Side-chain swaps in a nanobody directed at a VRR-NUC domain

The surface that the nanobody covers on its target, a VRR-NUC domain-containing protein, consists of a short strand, the loops at either end and the neighbouring helices. Charged side chains are spread across it, around a largely aromatic patch. All structures and changes in binding described here come from computation, and none has been measured in the lab.

Target sequence: MRESAFQKQVIKFLKEKDVWHVKYWAGSQYTKEGIPDILACIDGVFHGIELKTDVGVPSKLQLYNIRKINDSGGEAYILRPKDFESWKERWF

Starting nanobody sequence: QVQLVESGGGLVQAGGSLRLSCAASGRTFGVKATGWFRQAPGKEREIVGAITRRGGRTYYADSVRGRVTISRDYAQNTVYLQMNSLKPEDTAVYYCAASNTSWFESRDAELLVSYWGQGTQVTVSS

This is the structural model for those sequences.
Amino acid sequence: MRESAFQKQVIKFLKEKDVWHVKYWAGSQYTKEGIPDILACIDGVFHGIELKTDVGVPSKLQLYNIRKINDSGGEAYILRPKDFESWKERWF
Amino acid sequence: QVQLVESGGGLVQAGGSLRLSCAASGRTFGVKATGWFRQAPGKEREIVGAITRRGGRTYYADSVRGRVTISRDYAQNTVYLQMNSLKPEDTAVYYCAASNTSWFESRDAELLVSYWGQGTQVTVSS
């Protein structure tokens, strides 16, 4: 599955659950690199959701941002299609 | 900084039981989950299971499900791995791991580990 197709699935699911979320766009000099693809508020907790294909490798900058979000009290992680069902069960 | 110290490893016969302990110290306030990984000779390190700090939710890998139990002693800041019905393929170095995320069902859970113990050897003889 392409990452973009998986992103559409995740966003569709978040919309169905009435979850505040935003797709982070990093296309300008004023945006930061390595920010998770989807930012969401789930049950009052900030989530940074880095999307990958089942074989994609996160960059060092992506892992750094994930670590910083977690150290700040949020929930950040890598989400792959193979984990989508367990992810839904964990958070919903 | 968090330090994790494992204990309780050793030699055990197949069919036997063993309890591993992981004592955490330092700035443990931000830790949301503690769990166990293992690495057998010639294999990649794999998750065994984990428990959240809040709510005591547990996860167990399929390879050990039904044979292990993870529990937490909040007063001693210690997590236990009780292993029963041990098999020779359970022979490995077992590592305590702590994470600042509570989602450990991810197959990338190892990448999200913030702190590692030094490991304790478990050897299961036939």
């Amino acid at each position: 599955m392409r990452e973009s197709a998986f992103q559409k699935q995740v966003i569709k699911f978040l919309k169905e659950k009435d979850v505040w979320h935003v797709k982070y766009w990093a296309g300008s000099q004023y945006t930061k690199e390595g920010i998770p693809d989807i930012l969401a508020c789930i049950d009052g907790v900030f989530h940074g959701i880095e999307l990958k294909t089942d074989v994609g490798v996160p960059s060092k900058l992506q892992l750094y941002n994930i670590r910083k979000i977690n150290d700040s009290g949020g929930e950040a992680y890598i989400l792959r299609p193979k984990d989508f069902e367990s992810w839904k069960e964990r958070w919903f | 900084q968090v330090q994790l110290v494992e204990s309780g490893g050793g030699l055990v016969q197949a069919g036997g039981s063993l309890r591993l302990s992981c004592a955490a110290s330092g700035r443990t306030f931000g830790v949301k989950a503690t769990g166990w990984f293992r690495q057998a000779p010639g294999k990649e390190r794999e998750i065994v299971g984990a428990i959240t700090r809040r709510g005591g939710r547990t996860y167990y890998a399929d390879s050990v499900r039904g044979r292990v139990t993870i529990s937490r002693d909040y007063a001693q800041n210690t997590v236990y791995l009780q292993m029963n019905s041990l098999k020779p393929e359970d022979t490995a170095v077992y590592y305590c791991a702590a994470s600042n995320t509570s989602w450990f069902e991810s197959r990338d859970a190892e990448l999200l580990v913030s702190y590692w113990g030094q490991g304790t050897q478990v050897t299961v003889s036939s």

Residues are numbered sequentially along each chain, without an antibody numbering scheme. In the starting model, CDR3 supplies most of the interface, running from target Asn70 and Asp71, across the strand that carries Glu75 and Tyr77, to Arg80, Asp83 and the helix bearing Trp87 and Arg90. From CDR1, binder Lys32 forms a salt bridge with target Glu75 and hydrogen bonds to the backbone of Gly73 and Gly74. Every swap is made in the binder, and each variant is compared with the parent sequence, meaning the best design up to that point.

The first variant, S114E, alters a CDR3 serine that only grazes target Arg67. Predicted affinity is essentially unchanged, and the swap is not kept. The glutamate lies against Arg67 but also comes close to target Asp71, so attraction to one may be offset by repulsion from the other.

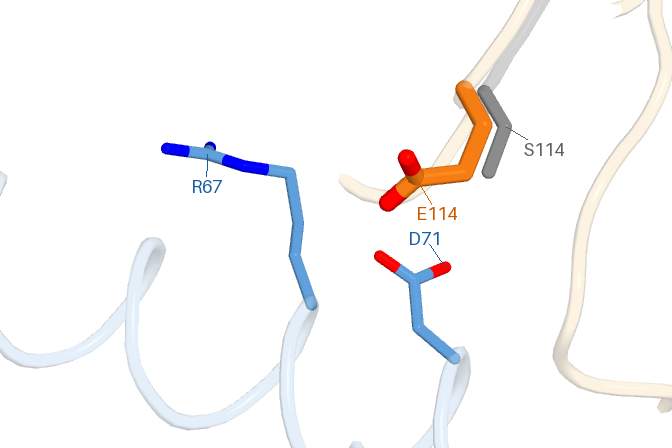
S114E beside target Arg67 and Asp71, with the old side chain in gray, the new one in orange and target residues in blue. Here and below, any dashes link polar atoms that lie close in one sampled model; the text follows the consensus of the predictions, so the two can differ.

T101K/D108G changes a threonine that hydrogen bonds to target Glu75 and an aspartate that rests on Ile78 and pairs with Arg80, close to the like charge of Asp83. Predicted binding is much weaker, and the variant is dropped. The model finds no reliable pose. Lysine may be too long for the threonine's place despite its complementary charge, and glycine cannot form the salt bridge, but the two effects cannot be separated.

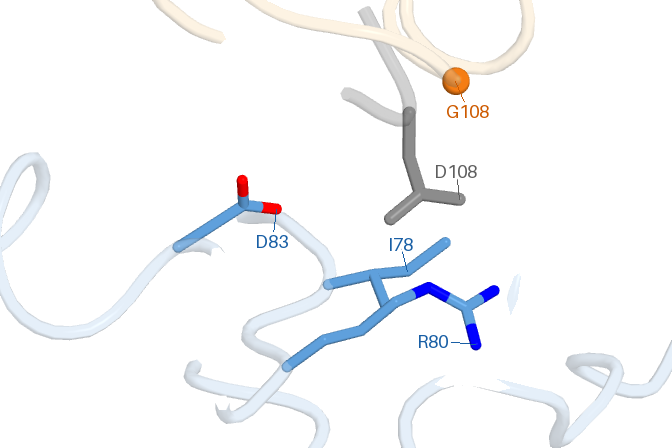
D108G superposed on the parent pose, with target Ile78, Arg80 and Asp83.

In S102A/Y115E, the serine being replaced hydrogen bonds to target Glu75 and Arg90, while the tyrosine only brushes Arg67. The pair is predicted to be strongly deleterious and is discarded. No dependable placement emerges. Loss of the serine hydroxyl is a plausible cause, although the tyrosine could also matter by supporting the loop.

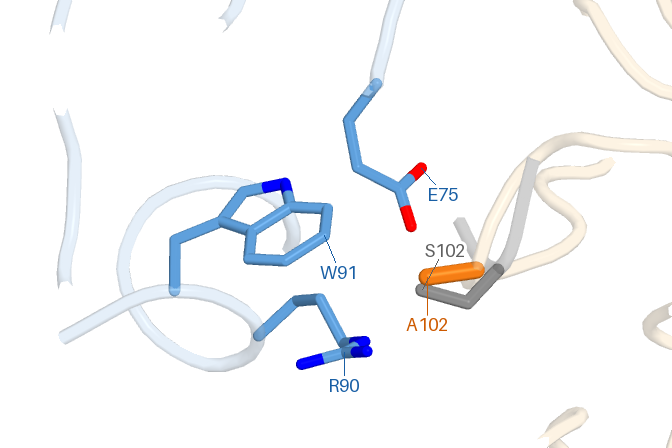
S102A superposed on the parent pose, with target Glu75, Arg90 and Trp91.

S114N returns to the serine at the edge of target Arg67. Predicted affinity is higher, and this variant becomes the parent sequence. The asparagine makes only light contact with Arg67 and Asp71, while binder Leu112 gains contact with target Ile66. A neutral amide may suit a site between opposite charges, though such faint contacts explain the gain only in part.

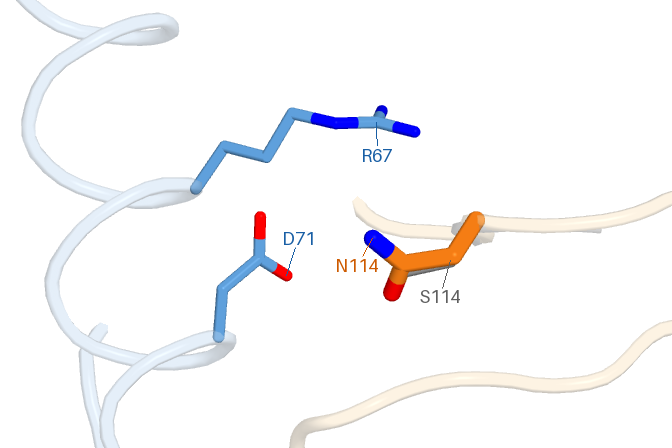
S114N with target Arg67 and Asp71.

S102A/D108L removes both the hydroxyl facing target Glu75 and Arg90 and the carboxylate paired with Arg80. The predicted loss of binding is large, so neither swap is retained. The complex cannot be modelled with confidence. Both replacements put nonpolar groups against charged partners, and either could be responsible.

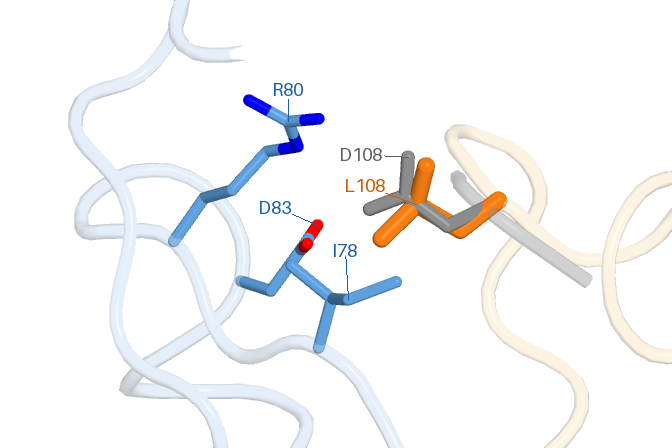
D108L with target Ile78, Arg80 and Asp83.

W103L replaces the CDR3 tryptophan that lies against target Tyr77, Leu79, Asp83, Trp87 and Arg90. Predicted affinity is far lower, and the parent sequence stands. Leucine reaches only Tyr77, and binder Leu112 loses its contact with Ile66. A small, branched side chain probably cannot span this patch as a flat ring does.

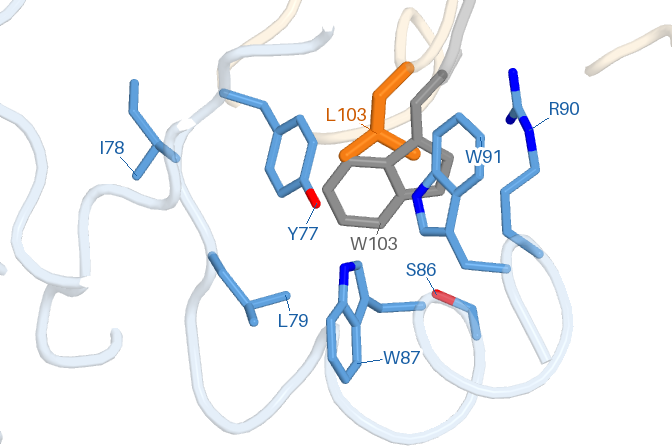
W103L among target residues including Tyr77, Leu79, Trp87 and Arg90.

L112E introduces a charge where the leucine sits on target Ile66 and Tyr77. This swap is predicted to be highly deleterious and is set aside. No credible pose is obtained, likely because a carboxylate is costly to shield from water against a hydrophobic surface.

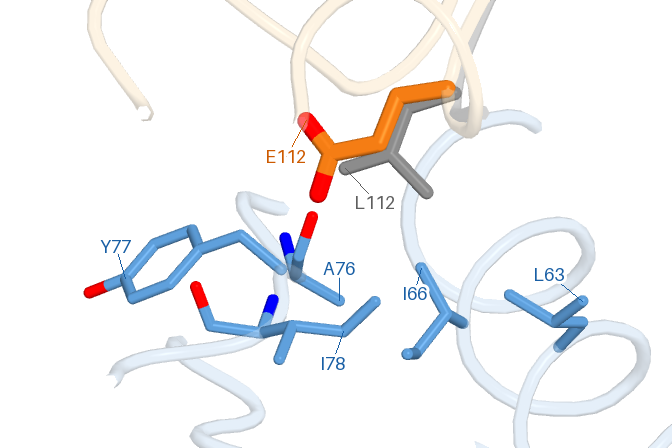
L112E superposed on the parent pose, near target Leu63, Ile66 and Tyr77.

S102H changes only the serine that links target Glu75 and Arg90. Predicted binding is again much weaker, and the serine stays. The model gives no trustworthy arrangement of the two chains. Histidine can form hydrogen bonds, but its ring probably cannot reproduce those of a compact hydroxyl. This single swap shows that a change at position 102 is enough to disrupt the modelled complex.

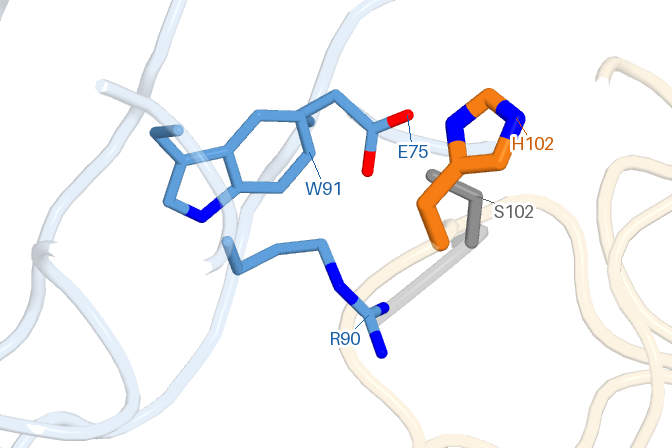
S102H with target Glu75, Arg90 and Trp91.

S102Y/D108L alters the same serine together with the aspartate that pairs with target Arg80. The variant has far lower predicted affinity and is not carried forward. Its pose is unresolved. Tyrosine holds its hydroxyl much farther from the backbone than serine does, which may be sufficient explanation, so the cost of losing Asp108 remains unknown.

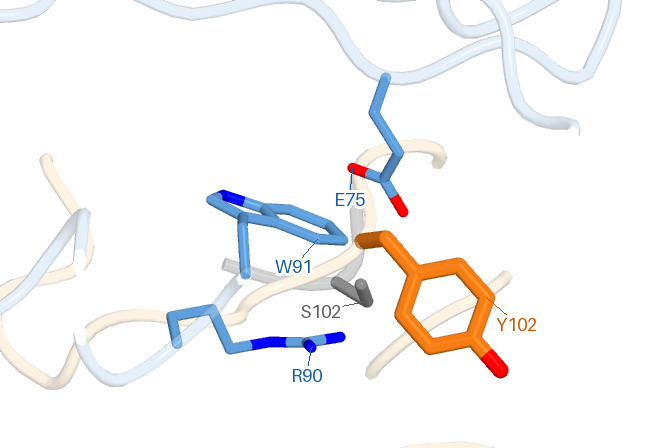
S102Y superposed on the parent pose, with target Glu75, Arg90 and Trp91.

W103F puts a smaller ring in place of the tryptophan that covers the patch around target Tyr77 and Trp87. The swap is predicted to be neutral and is not adopted. Phenylalanine keeps contact with Tyr77, Leu79, Trp87 and Arg90, but not Asp83. Binder Glu105 now meets Arg90, while Lys32 still touches Glu75 but loses that salt bridge and its hydrogen bond to Gly73. The contrast with leucine suggests that an aromatic ring matters more here than the full bulk of tryptophan.

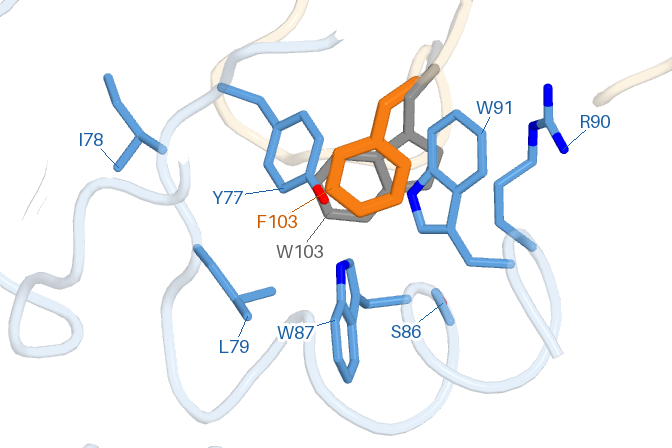
W103F among target residues including Tyr77, Leu79, Trp87 and Arg90.

S106N/L112F changes a serine in marginal contact with target Ile78 and Asp83 and the leucine on Ile66 and Tyr77. Predicted binding is about the same, leaving the parent sequence in place. The asparagine settles against Asp83, and the phenylalanine contacts Leu63, Ile66 and Ile78 while leaving Tyr77. Position 112 appears to accept another hydrophobic residue, although the two swaps could be compensating for each other.

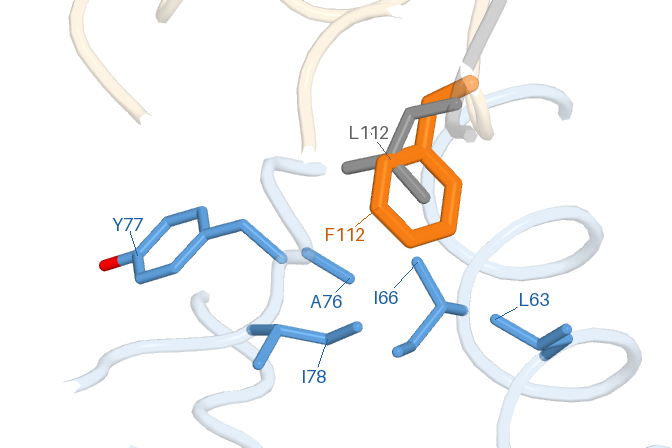
L112F with target residues including Leu63, Ile66, Tyr77 and Ile78.

R57S/S102Y combines a swap of the CDR2 arginine, which lies against the like-charged target Arg90, with one of the serine bonded to Glu75 and Arg90. Predicted affinity falls sharply, and the variant is dropped. No convincing pose is found. Any relief of repulsion at position 57 may be masked by the tyrosine, since every variant lacking Ser102 fares this way.

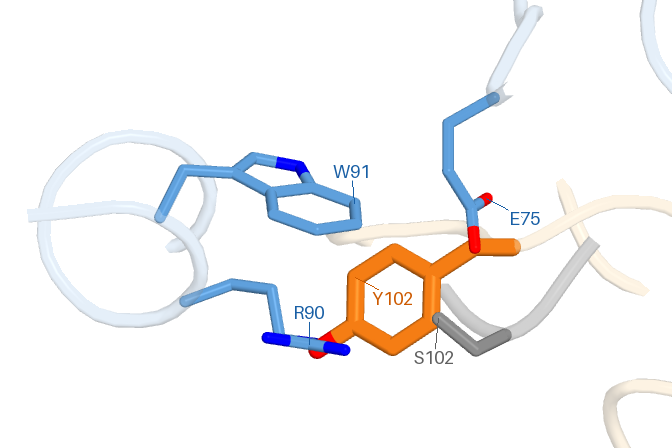
S102Y, from the variant that also carries R57S, superposed on the parent pose with target Glu75, Arg90 and Trp91.

W103Y again replaces the tryptophan that touches target Tyr77, Leu79, Asp83, Trp87 and Arg90. Predicted binding is stronger, and the swap joins S114N in the parent sequence. Tyrosine lies against Tyr77, Trp87, Arg90 and Trp91, giving up Leu79 and Asp83. Binder Glu105 gains contact with Arg90, and Leu112 loses Ile66. A ring with a polar tip may suit this partly charged patch, although no hydrogen bond from the hydroxyl is evident.

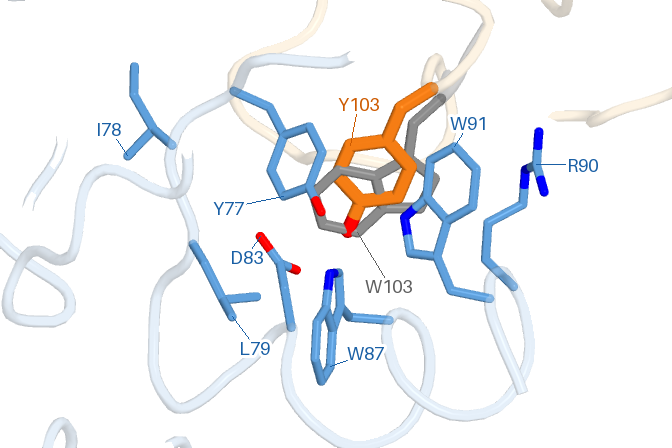
W103Y among target residues including Tyr77, Trp87, Arg90 and Trp91.

Y103F/N114Y removes that hydroxyl from the aromatic patch and replaces the asparagine, which in the current parent hydrogen bonds to target Asp71. The combination is predicted to be deleterious and is not kept. Phenylalanine loses Trp91, and the new tyrosine lies along Arg67 and Asn70, bonding to Asn70 instead of Asp71. Binder Glu105 also lets go of Arg90, and Arg107 loses its salt bridge to Asp83. The result fits a preference for tyrosine at 103, but either swap may contribute.

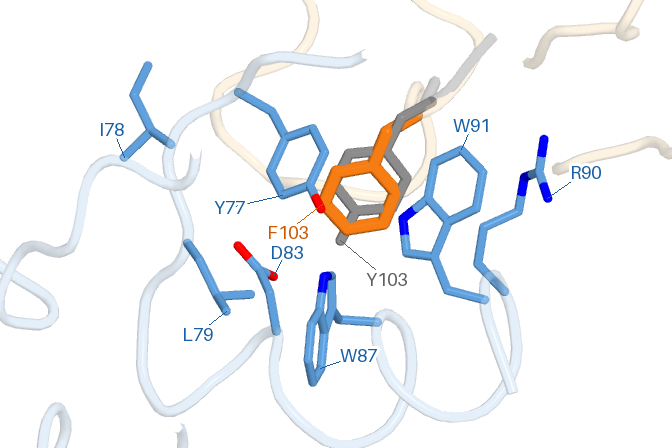
Y103F among target residues including Tyr77, Trp87, Arg90 and Trp91.

R53S shortens a CDR2 arginine that has no persistent contact with the target. Predicted affinity hardly moves, and the arginine is retained. Serine makes no lasting contact either, as expected for a position outside the interface.

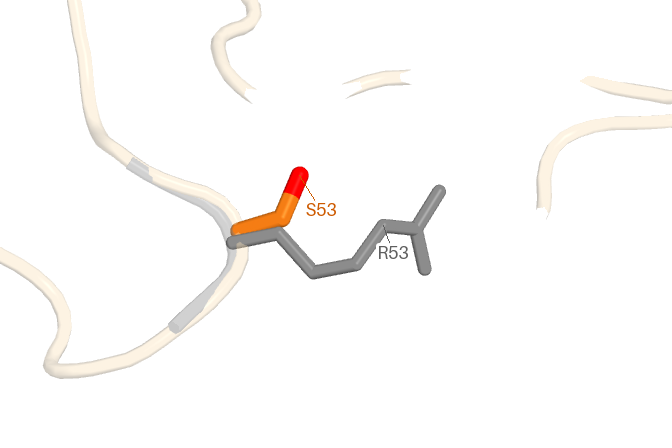
R53S, with no target residue near enough to be drawn.

S99A/R107Y changes a CDR3 serine that does not steadily touch the target and an arginine that pairs with target Asp83 while lying against the like-charged Lys82. The pair is predicted to be beneficial, and both swaps enter the parent sequence. Alanine remains out of contact. Tyrosine rests on Lys82 and preserves the backbone hydrogen bond to Asp83, without the salt bridge. Removing a positive charge beside Lys82 may outweigh that loss, although the alanine could also help by shaping the loop.

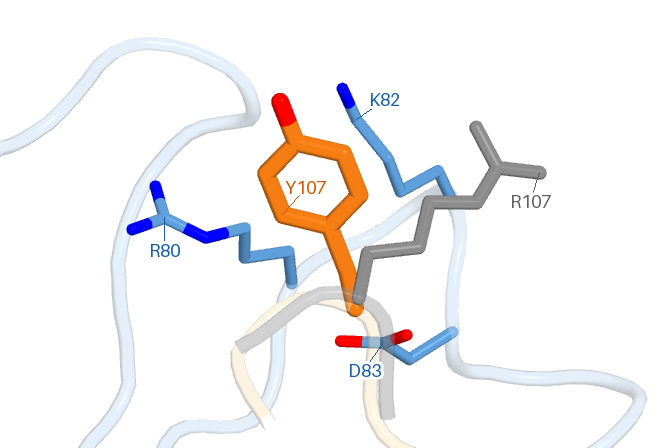
R107Y with target Arg80, Lys82 and Asp83.

T101S/Y107S trims the threonine bonded to target Glu75 and the tyrosine resting on Lys82. Predicted affinity is higher, and both swaps are kept. Ser101 maintains the bond to Glu75, while Ser107 leaves Lys82 and adds a side-chain hydrogen bond to Asp83 alongside the backbone one. Binder Leu111 loses contact with target Leu63. The new bond, made without a positive charge near Lys82, is a likely source of the gain, but neither swap is tested alone.

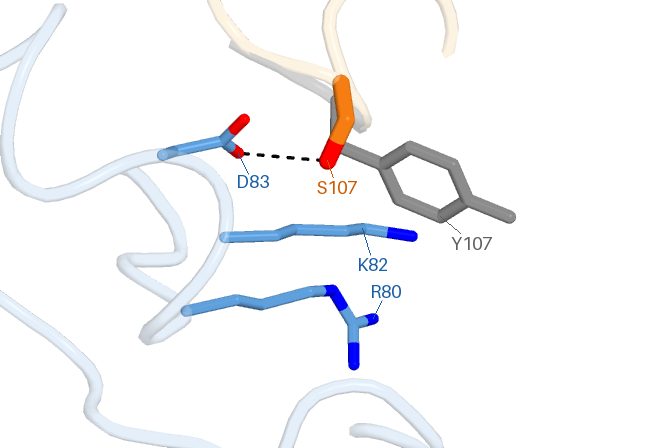
Y107S with target Arg80, Lys82 and Asp83.

This last variant is the best design overall. It differs from the start by S99A/T101S/W103Y/R107S/S114N, its predicted binding is much stronger, and its interface is modelled with confidence. In this model binder Glu105 also forms a salt bridge with target Arg90, and the backbone of Val113 hydrogen bonds to Arg67.

Final nanobody sequence: QVQLVESGGGLVQAGGSLRLSCAASGRTFGVKATGWFRQAPGKEREIVGAITRRGGRTYYADSVRGRVTISRDYAQNTVYLQMNSLKPEDTAVYYCAAANSSYFESSDAELLVNYWGQGTQVTVSS

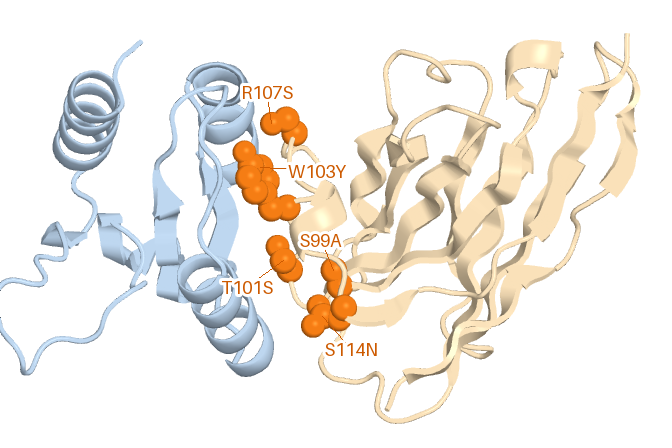
The final complex, with the target in pale blue, the binder in pale orange and the side chains that differ from the start as orange spheres.

For this target, the predictions favor a CDR3 that combines short polar side chains with well-placed nonpolar contacts. Binder position 103 calls for an aromatic ring, preferably tyrosine, against target Tyr77, Trp87, Arg90 and Trp91. Position 102 is best left as serine between Glu75 and Arg90, next to a small hydroxyl residue at 101, and position 112 should stay hydrophobic. At the margins, the models favor asparagine at 114, between Arg67 and Asp71, and, on less direct evidence, a small neutral hydrogen-bond donor at 107 facing Asp83. Binder Lys32, Asn100 and Asp108 keep their polar links to target Glu75, Asp71 and Arg80 in the final model, though none is tested in isolation. The changes to avoid, by these predictions, are a bulky residue at 102, a small aliphatic one at 103 and a negative charge at 112, with caution also warranted for any swap that removes the Ser102 hydroxyl or the Asp108 salt bridge.